Q: What are the target and the starting binder?

A: The target is a DnaJ domain-containing protein from Bacilli, possibly just one domain of it: MNNTEFYDRLGVSKNASPDEIKKAYRKLSKKYHPDINKDPGAEDKYKEVQEAYETLSDPQKRSAYYQYGPA

The binder is an antibody Fv, numbered sequentially along each chain: VH: EVQLVESGPALVKPTQTLTLTCSFSGFSLSTSNLGISWIRQPPGKALEWLALINLDDIYPYITYSSSLKTRLTISKDTSKSQVVLTMTNMDPVDTATYYCAREFRDEDTRRPGFDLWGRGTLVTVSS VL: QPVLTQPPSASGTPGQRVTISCSGSSSNKNVIGISWYQQVPGTAPKLLIYGNSKRPSGVPDRFSGSKSATSASLAISGLQSEDEADYYCAAVIYGSKVTHVFGGGTKLTVL

In silico complex, binder last:
Amino acid sequence: MNNTEFYDRLGVSKNASPDEIKKAYRKLSKKYHPDINKDPGAEDKYKEVQEAYETLSDPQKRSAYYQYGPA
Amino acid sequence: EVQLVESGPALVKPTQTLTLTCSFSGFSLSTSNLGISWIRQPPGKALEWLALINLDDIYPYITYSSSLKTRLTISKDTSKSQVVLTMTNMDPVDTATYYCAREFRDEDTRRPGFDLWGRGTLVTVSS
Amino acid sequence: QPVLTQPPSASGTPGQRVTISCSGSSSNKNVIGISWYQQVPGTAPKLLIYGNSKRPSGVPDRFSGSKSATSASLAISGLQSEDEADYYCAAVIYGSKVTHVFGGGTKLTVL
Repeated sequence: MNNTEFYDRLGVSKNASPDEIKKAYRKLSKKYHPDINKDPGAEDKYKEVQEAYETLSDPQKRSAYYQYGPA
Repeated sequence: EVQLVESGPALVKPTQTLTLTCSFSGFSLSTSNLGISWIRQPPGKALEWLALINLDDIYPYITYSSSLKTRLTISKDTSKSQVVLTMTNMDPVDTATYYCAREFRDEDTRRPGFDLWGRGTLVTVSS
Repeated sequence: QPVLTQPPSASGTPGQRVTISCSGSSSNKNVIGISWYQQVPGTAPKLLIYGNSKRPSGVPDRFSGSKSATSASLAISGLQSEDEADYYCAAVIYGSKVTHVFGGGTKLTVL
């Protein structure tokens, strides 16, 4: 089964490089930052972006996500 | 035909480092859903998981028992179809049968099981 | 330090249904992927159940597994004398790293 949820949250492919993941994270983090974006649901989106980046930016966590899926 | 075979010393003195080799055969190394674990069992006692290394080099993954991680190192040489475990500072309480076991992960759910086991090798730690 | 707790022993007579429980510590972030193993004395363990309830090829359907939020159960229906063995549950623990833990084992006696 494809474990693509975190990649989808960042809008990147599952083959994305560390640089592509970092760039997407920075863009989305600014877009949904609670100080800037007051739309309903922005804070939840911000948290989802943080969770995806925490996993995909660490090679060991990215491998565990590949091997076992999300928790 | 498909098998895992443990090898290593039967007797180790306290404080020495144990090195165990798991030789595997009869299954494809291109399968990305497989790993090798070491699991031990002291005589008459429960199974204890020690370490895992996946066989896929695209997303390498190594994990250790939290209580023993400072004493354990797992590595692989896929060209030799081998996985090696080292365990430092051996003590008589580490006397056990040591198994290597293959972990597979379900293609759909990714939930794992140890579907293939070696027969085990008894390691006695004694003066 | 995750712990899986099993009763140390269980028993039944041929033809009966026996269940063996496996309870996890709630202190772990996430306990996922329960598997069950049969070990006949003097032999290596054999996989009976993975993914909480799935049977690998070759395991009789009288072995079944189930899981609730905090515990898992192995059921053996139509108990047979060759089922006398030690039974272990194992879980995947999702934390900073993925780890595995075995339960303490249950010795099943068949009368």

Nothing here has been made or tested; structures and outcomes alike are computed.

Q: Where does the antibody sit?

A: On the target's last helix, around Q60 to Y68, and the tail from G69 to A71. Heavy-chain CDR-H2 lies along the helix, while CDR-H3 and light-chain CDR-L3 gather around target Y68.

Q: Suppose the first round brings heavy-chain D108E + R111F and light-chain K97Y. Is the binder predicted to be poorer?

A: No, about as good as before. In CDR-H3, position 108 loses a faint touch on target M1, and 111 its hydrogen bond to the Y68 backbone. In CDR-L3, tyrosine rests against target Q60 where lysine hydrogen-bonded. These bonds seem dispensable, and the starting sequence remains the working design.

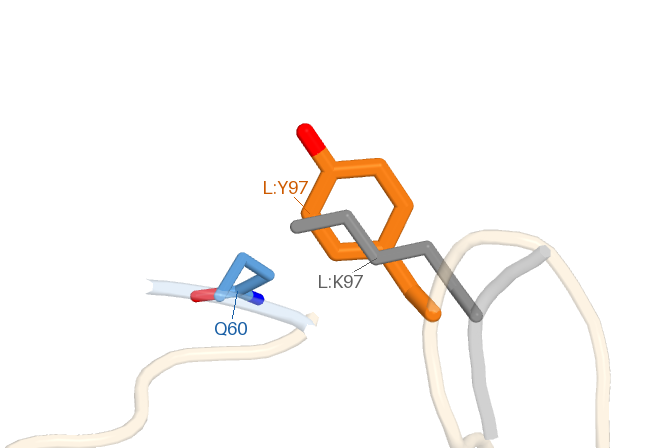
Light-chain K97Y beside target Q60, with the old side chain gray, the new one orange and the target blue. Dashes in these pictures mark polar contacts in a single prediction; the text counts only contacts that most of the models share.

Q: Is predicted binding better or worse after light-chain Y94R?

A: Neither, it should be similar, so the change is left out. The CDR-L3 tyrosine lies against target Y68, P70 and A71. Arginine gives that up but still hydrogen-bonds to the G69 backbone, and light-chain I32 meets Y68, perhaps compensating.

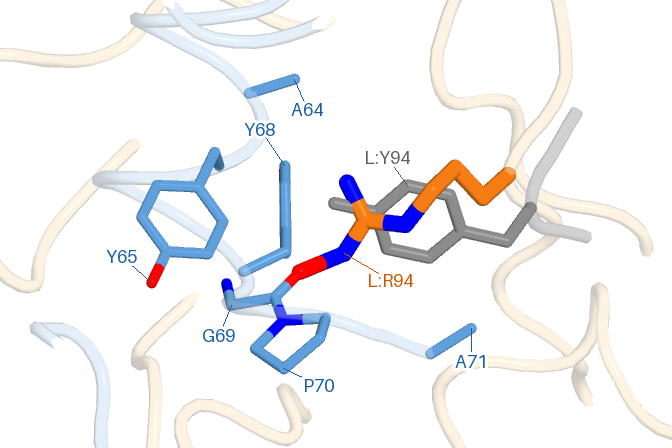
Light-chain Y94R with target Y68, G69, P70 and A71.

Q: True or false: heavy-chain P60G alters modelled binding very little.

A: True. This CDR-H2 position loses its backbone hydrogen bond to target S63, while heavy-chain R105 gains one to Y68. Glycine seems tolerable, but proline stays.

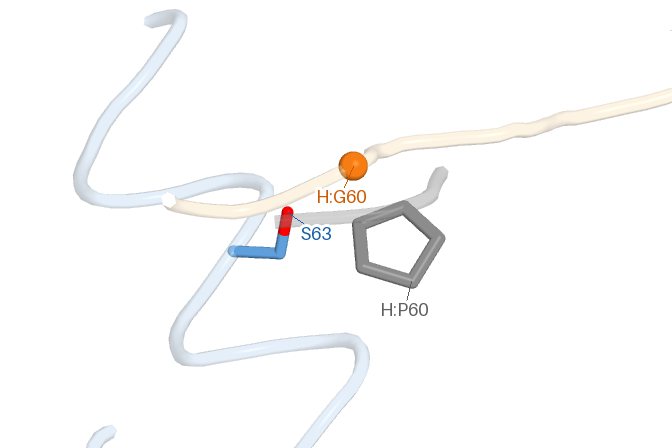
Heavy-chain P60G near target S63.

Q: With heavy-chain S32N + N54S + Y59A + D108N, would we expect a poorer binder?

A: No, a comparable one, and none is kept. Positions 32 and 108 lose marginal contacts, and serine at 54 only grazes target Q67. Alanine at 59 loses target R62 but retains S63, Y66 and a backbone hydrogen bond to Q67. New packing elsewhere, including heavy-chain I58 against Y66, may offset the smaller side chains.

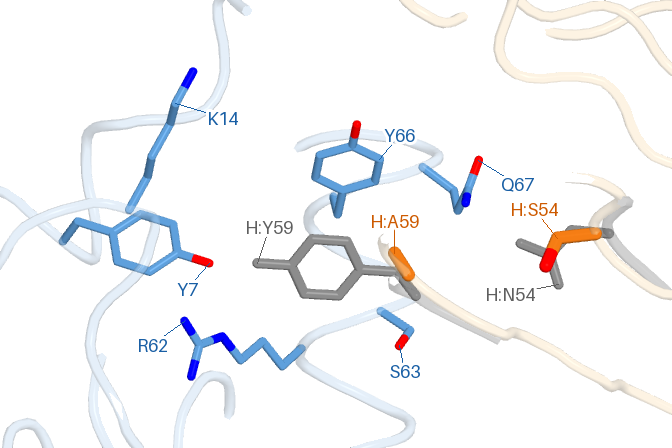
Heavy-chain Y59A + N54S with target R62, S63, Y66 and Q67.

Q: Should binding be better or worse after heavy-chain N54F?

A: Better, by prediction, and this becomes the working design. The CDR-H2 asparagine leans on target Q67; phenylalanine reaches Y68 too. A flat, nonpolar ring plausibly suits the neighbouring amide and aromatic surfaces. Heavy-chain S32 also gains a backbone hydrogen bond to Q67, and Y61 meets Q60.

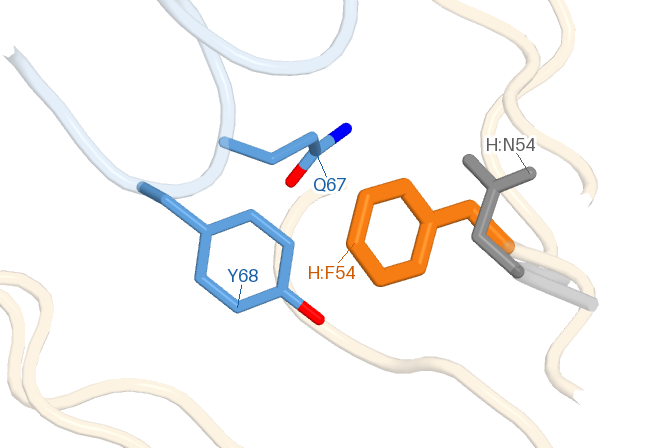
Heavy-chain N54F beside target Q67 and Y68.

Q: True or false: heavy-chain P60L makes little predicted difference.

A: False; binding deteriorates, so proline stays. Leucine loses the backbone hydrogen bond to target S63 and only brushes Q60, while heavy-chain Y59 slips off S63 toward P59. Glycine lost that bond harmlessly in the starting design, so leucine's bulk may be displacing the loop.

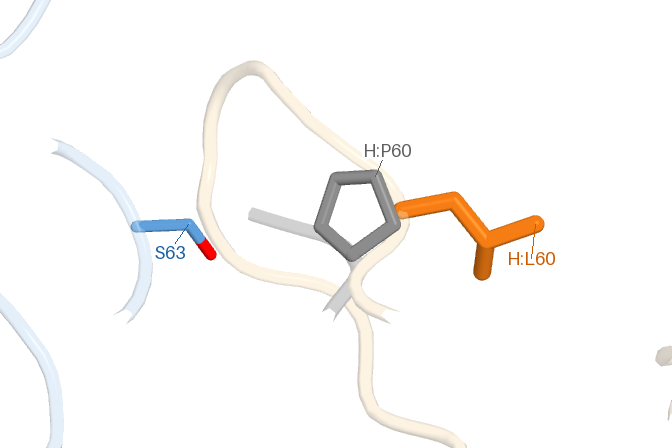
Heavy-chain P60L near target S63.

Q: Suppose we add heavy-chain D56A + Y59Q and light-chain V98Y. Is a poorer binder expected?

A: Yes, far poorer, and all are dropped. Beforehand, D56 skims target Y66 and Q67, Y59 covers R62, S63 and Y66 and bonds to the K14 backbone, and V98 sits against Y68. Afterward, the antibody cannot be placed reliably. Tyrosine at 98 might crowd Y68, but no single change can be blamed.

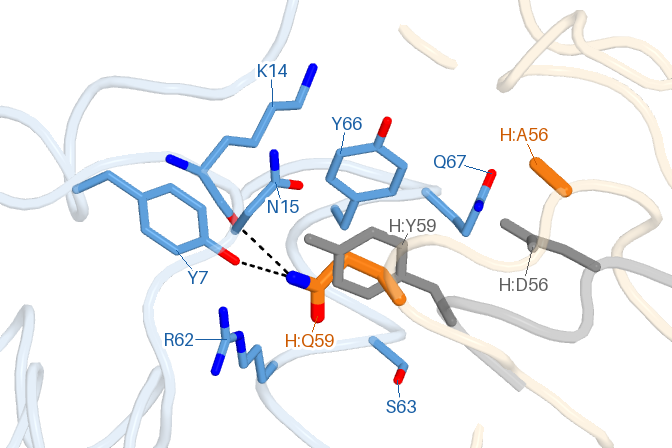
Heavy-chain Y59Q + D56A with target K14, R62, S63, Y66 and Q67.

Q: Is predicted binding better or worse after heavy-chain F54Q + Y59T + Y61Q?

A: Far worse, so the working design stands. These CDR-H2 rings cover the target helix from Q60 to Y68. With polar side chains replacing them, no dependable binding arrangement emerges. Their combined surface probably matters, though their separate shares are unknown.

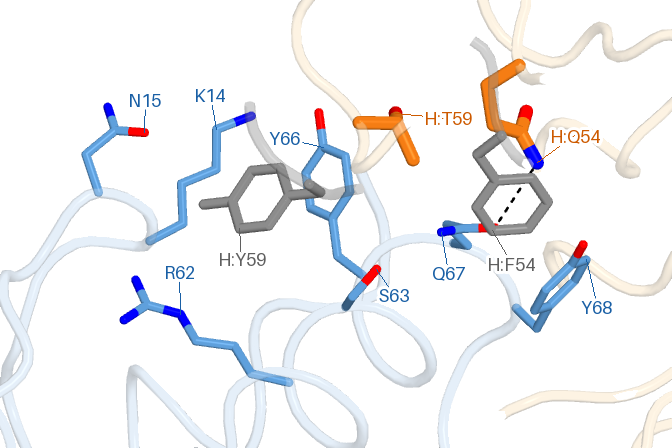
Heavy-chain Y59T + F54Q with target R62, S63, Y66, Q67 and Y68.

Q: True or false: heavy-chain N33Q + T109V + R111V with light-chain N52D leaves predicted binding much the same.

A: False; it improves, and all four carry forward. In CDR-H1, N33 only skims target Q67, whereas the longer glutamine lies against Y66 and hydrogen-bonds to it. V109 grazes target M1; positions 111 and 52 make no lasting contact before or after. Heavy-chain R105 and R110 also engage M1, as R105 lets go of Q67 and Y68. Glutamine's reach is a plausible contributor, but the credit is shared.

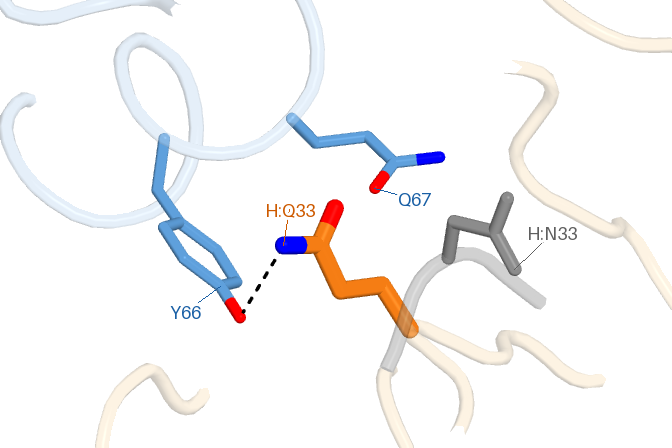
Heavy-chain N33Q beside target Y66 and Q67.

Q: With heavy-chain R105F + D108S and light-chain K97Y, is the binder predicted to be poorer?

A: Yes, and they are discarded. Phenylalanine settles against target Q67 and Y68 but cannot replace arginine's hydrogen bonds to the M1 and Y66 backbones. Position 108 leaves M1, position 97 leaves Q60, and heavy-chain E107 and R110 also release M1. The new packing apparently fails to repay these losses.

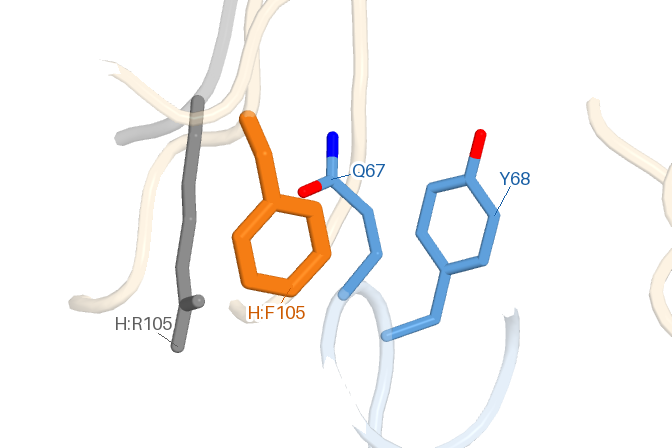
Heavy-chain R105F with target Q67 and Y68, the old binder overlaid on the new pose.

Q: Would we expect better or worse binding after heavy-chain P112Y?

A: Neither, and proline stays. The larger tyrosine turns a glancing CDR-H3 contact with target Q67 into proper packing. The contacts don't explain why that brings no benefit.

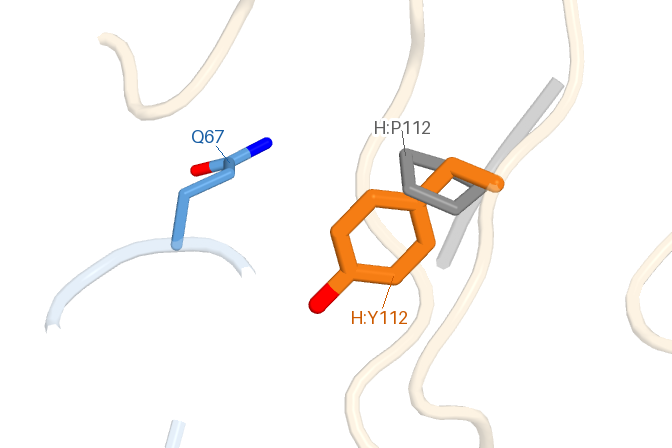
Heavy-chain P112Y beside target Q67.

Q: True or false: heavy-chain F54Y hardly alters modelled binding.

A: False; it deteriorates, so phenylalanine stays. Tyrosine keeps target Q67 and Y68 and even hydrogen-bonds to Y68, but loses S63. Neighbouring bonds rearrange, and heavy-chain E107 loses its backbone bond to M1. Accommodating the hydroxyl may cost more than its bond returns.

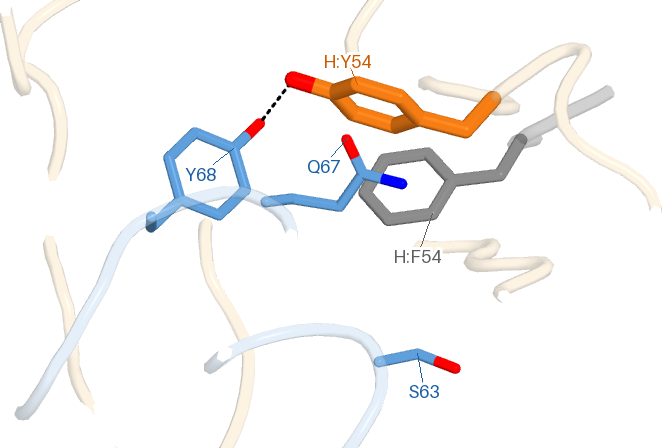
Heavy-chain F54Y with target S63, Q67 and Y68.

Q: Suppose heavy-chain R110L is present. Is a poorer binder predicted?

A: Yes, so arginine stays. From CDR-H3 it lies against target M1 and hydrogen-bonds to the Y68 and P70 backbones. Leucine merely brushes Y68, and heavy-chain E107 again loses M1. The tail's carbonyls seem to suit a long hydrogen-bond donor.

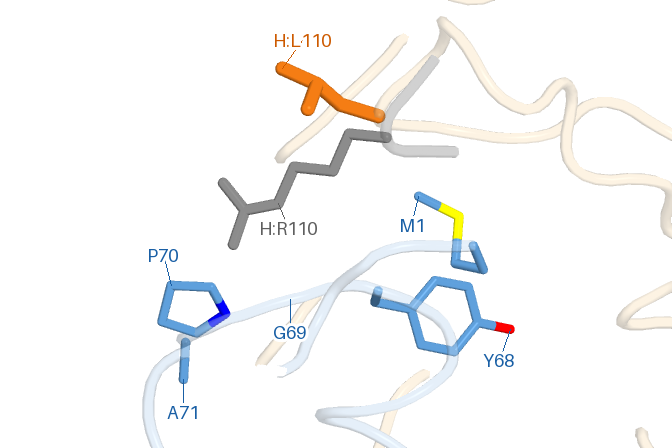
Heavy-chain R110L with target M1, Y68 and P70.

Q: On the current working design, is predicted binding better or worse after light-chain Y94R?

A: Neither, and it is set aside. Arginine keeps the bond to the target G69 backbone and contact with A71, but sheds A64, Y68 and P70. Heavy-chain R110 moves against Y68, possibly making up for the ring.

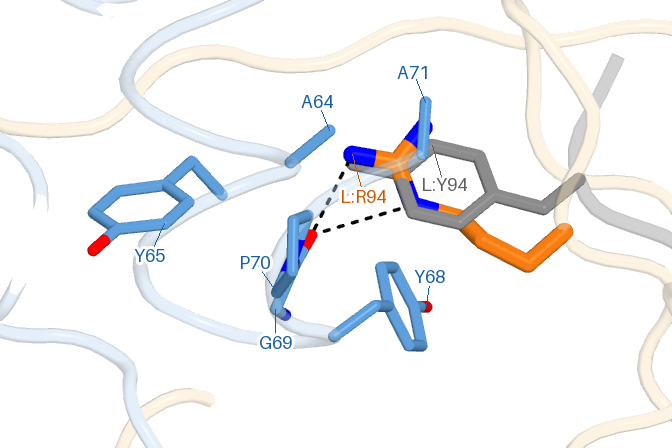
Light-chain Y94R with target A64, Y68, G69, P70 and A71.

Q: True or false: heavy-chain I58S with light-chain I93Y + Y94R has little effect on predicted binding.

A: False; it improves, and all three are kept. R94 again holds target G69 and A71, while positions 58 and 93 make no sustained contact before or after. Heavy-chain Q33 and Y59 even lose hydrogen bonds, so contacts don't explain the gain. Since Y94R alone makes little difference, its companions presumably contribute, perhaps by shaping their loops.

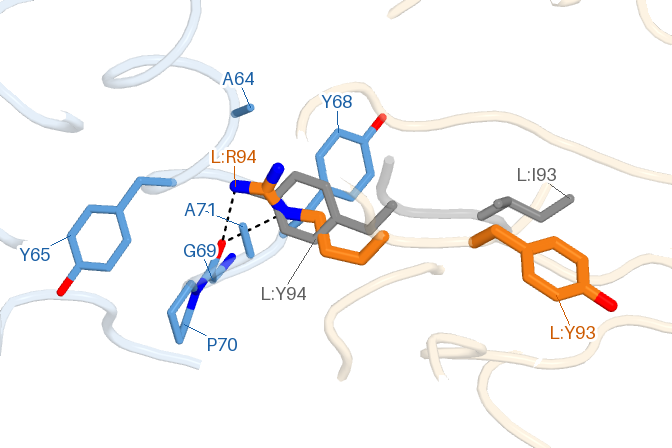
Light-chain Y94R + I93Y with target Y68, G69, P70 and A71.

Q: Which design is best overall?

A: That last one, predicted to bind far better than the start, with moderate confidence in its interface: VH: EVQLVESGPALVKPTQTLTLTCSFSGFSLSTSQLGISWIRQPPGKALEWLALIFLDDSYPYITYSSSLKTRLTISKDTSKSQVVLTMTNMDPVDTATYYCAREFRDEDVRVPGFDLWGRGTLVTVSS VL: QPVLTQPPSASGTPGQRVTISCSGSSSNKNVIGISWYQQVPGTAPKLLIYGDSKRPSGVPDRFSGSKSATSASLAISGLQSEDEADYYCAAVYRGSKVTHVFGGGTKLTVL

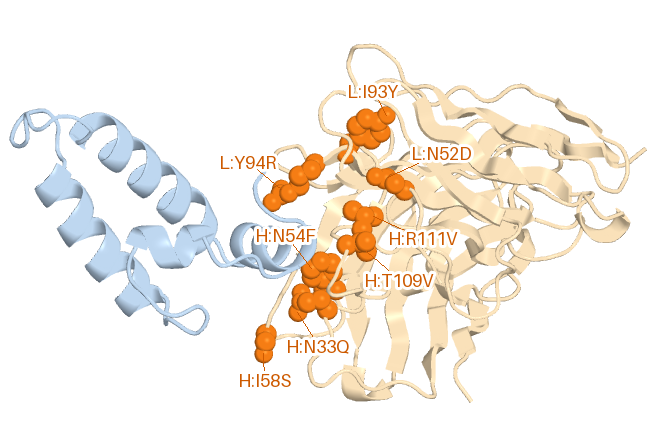
The final complex, target pale blue and binder pale orange, with side chains that differ from the start as orange spheres.

Q: What does this target want from a binder?

A: The predictions favor aromatic cover along its helix: heavy-chain F54 against S63, Q67 and Y68, flanked by Y59 and Y61, with Q33 reaching Y66. Target Y68 is the hub, surrounded by nonpolar heavy-chain V111 and light-chain I32 and V98, and hydrogen-bonded by heavy-chain E103.

They also favor hydrogen-bond donors near the target's ends: arginine at heavy-chain 110 for M1 and the Y68 backbone, and tyrosine or arginine at light-chain 94 for G69. Heavy-chain 60 suits a compact residue.

They argue against leucine at heavy-chain 60 or 110, tyrosine in place of F54, and swapping the CDR-H2 rings for polar side chains all at once.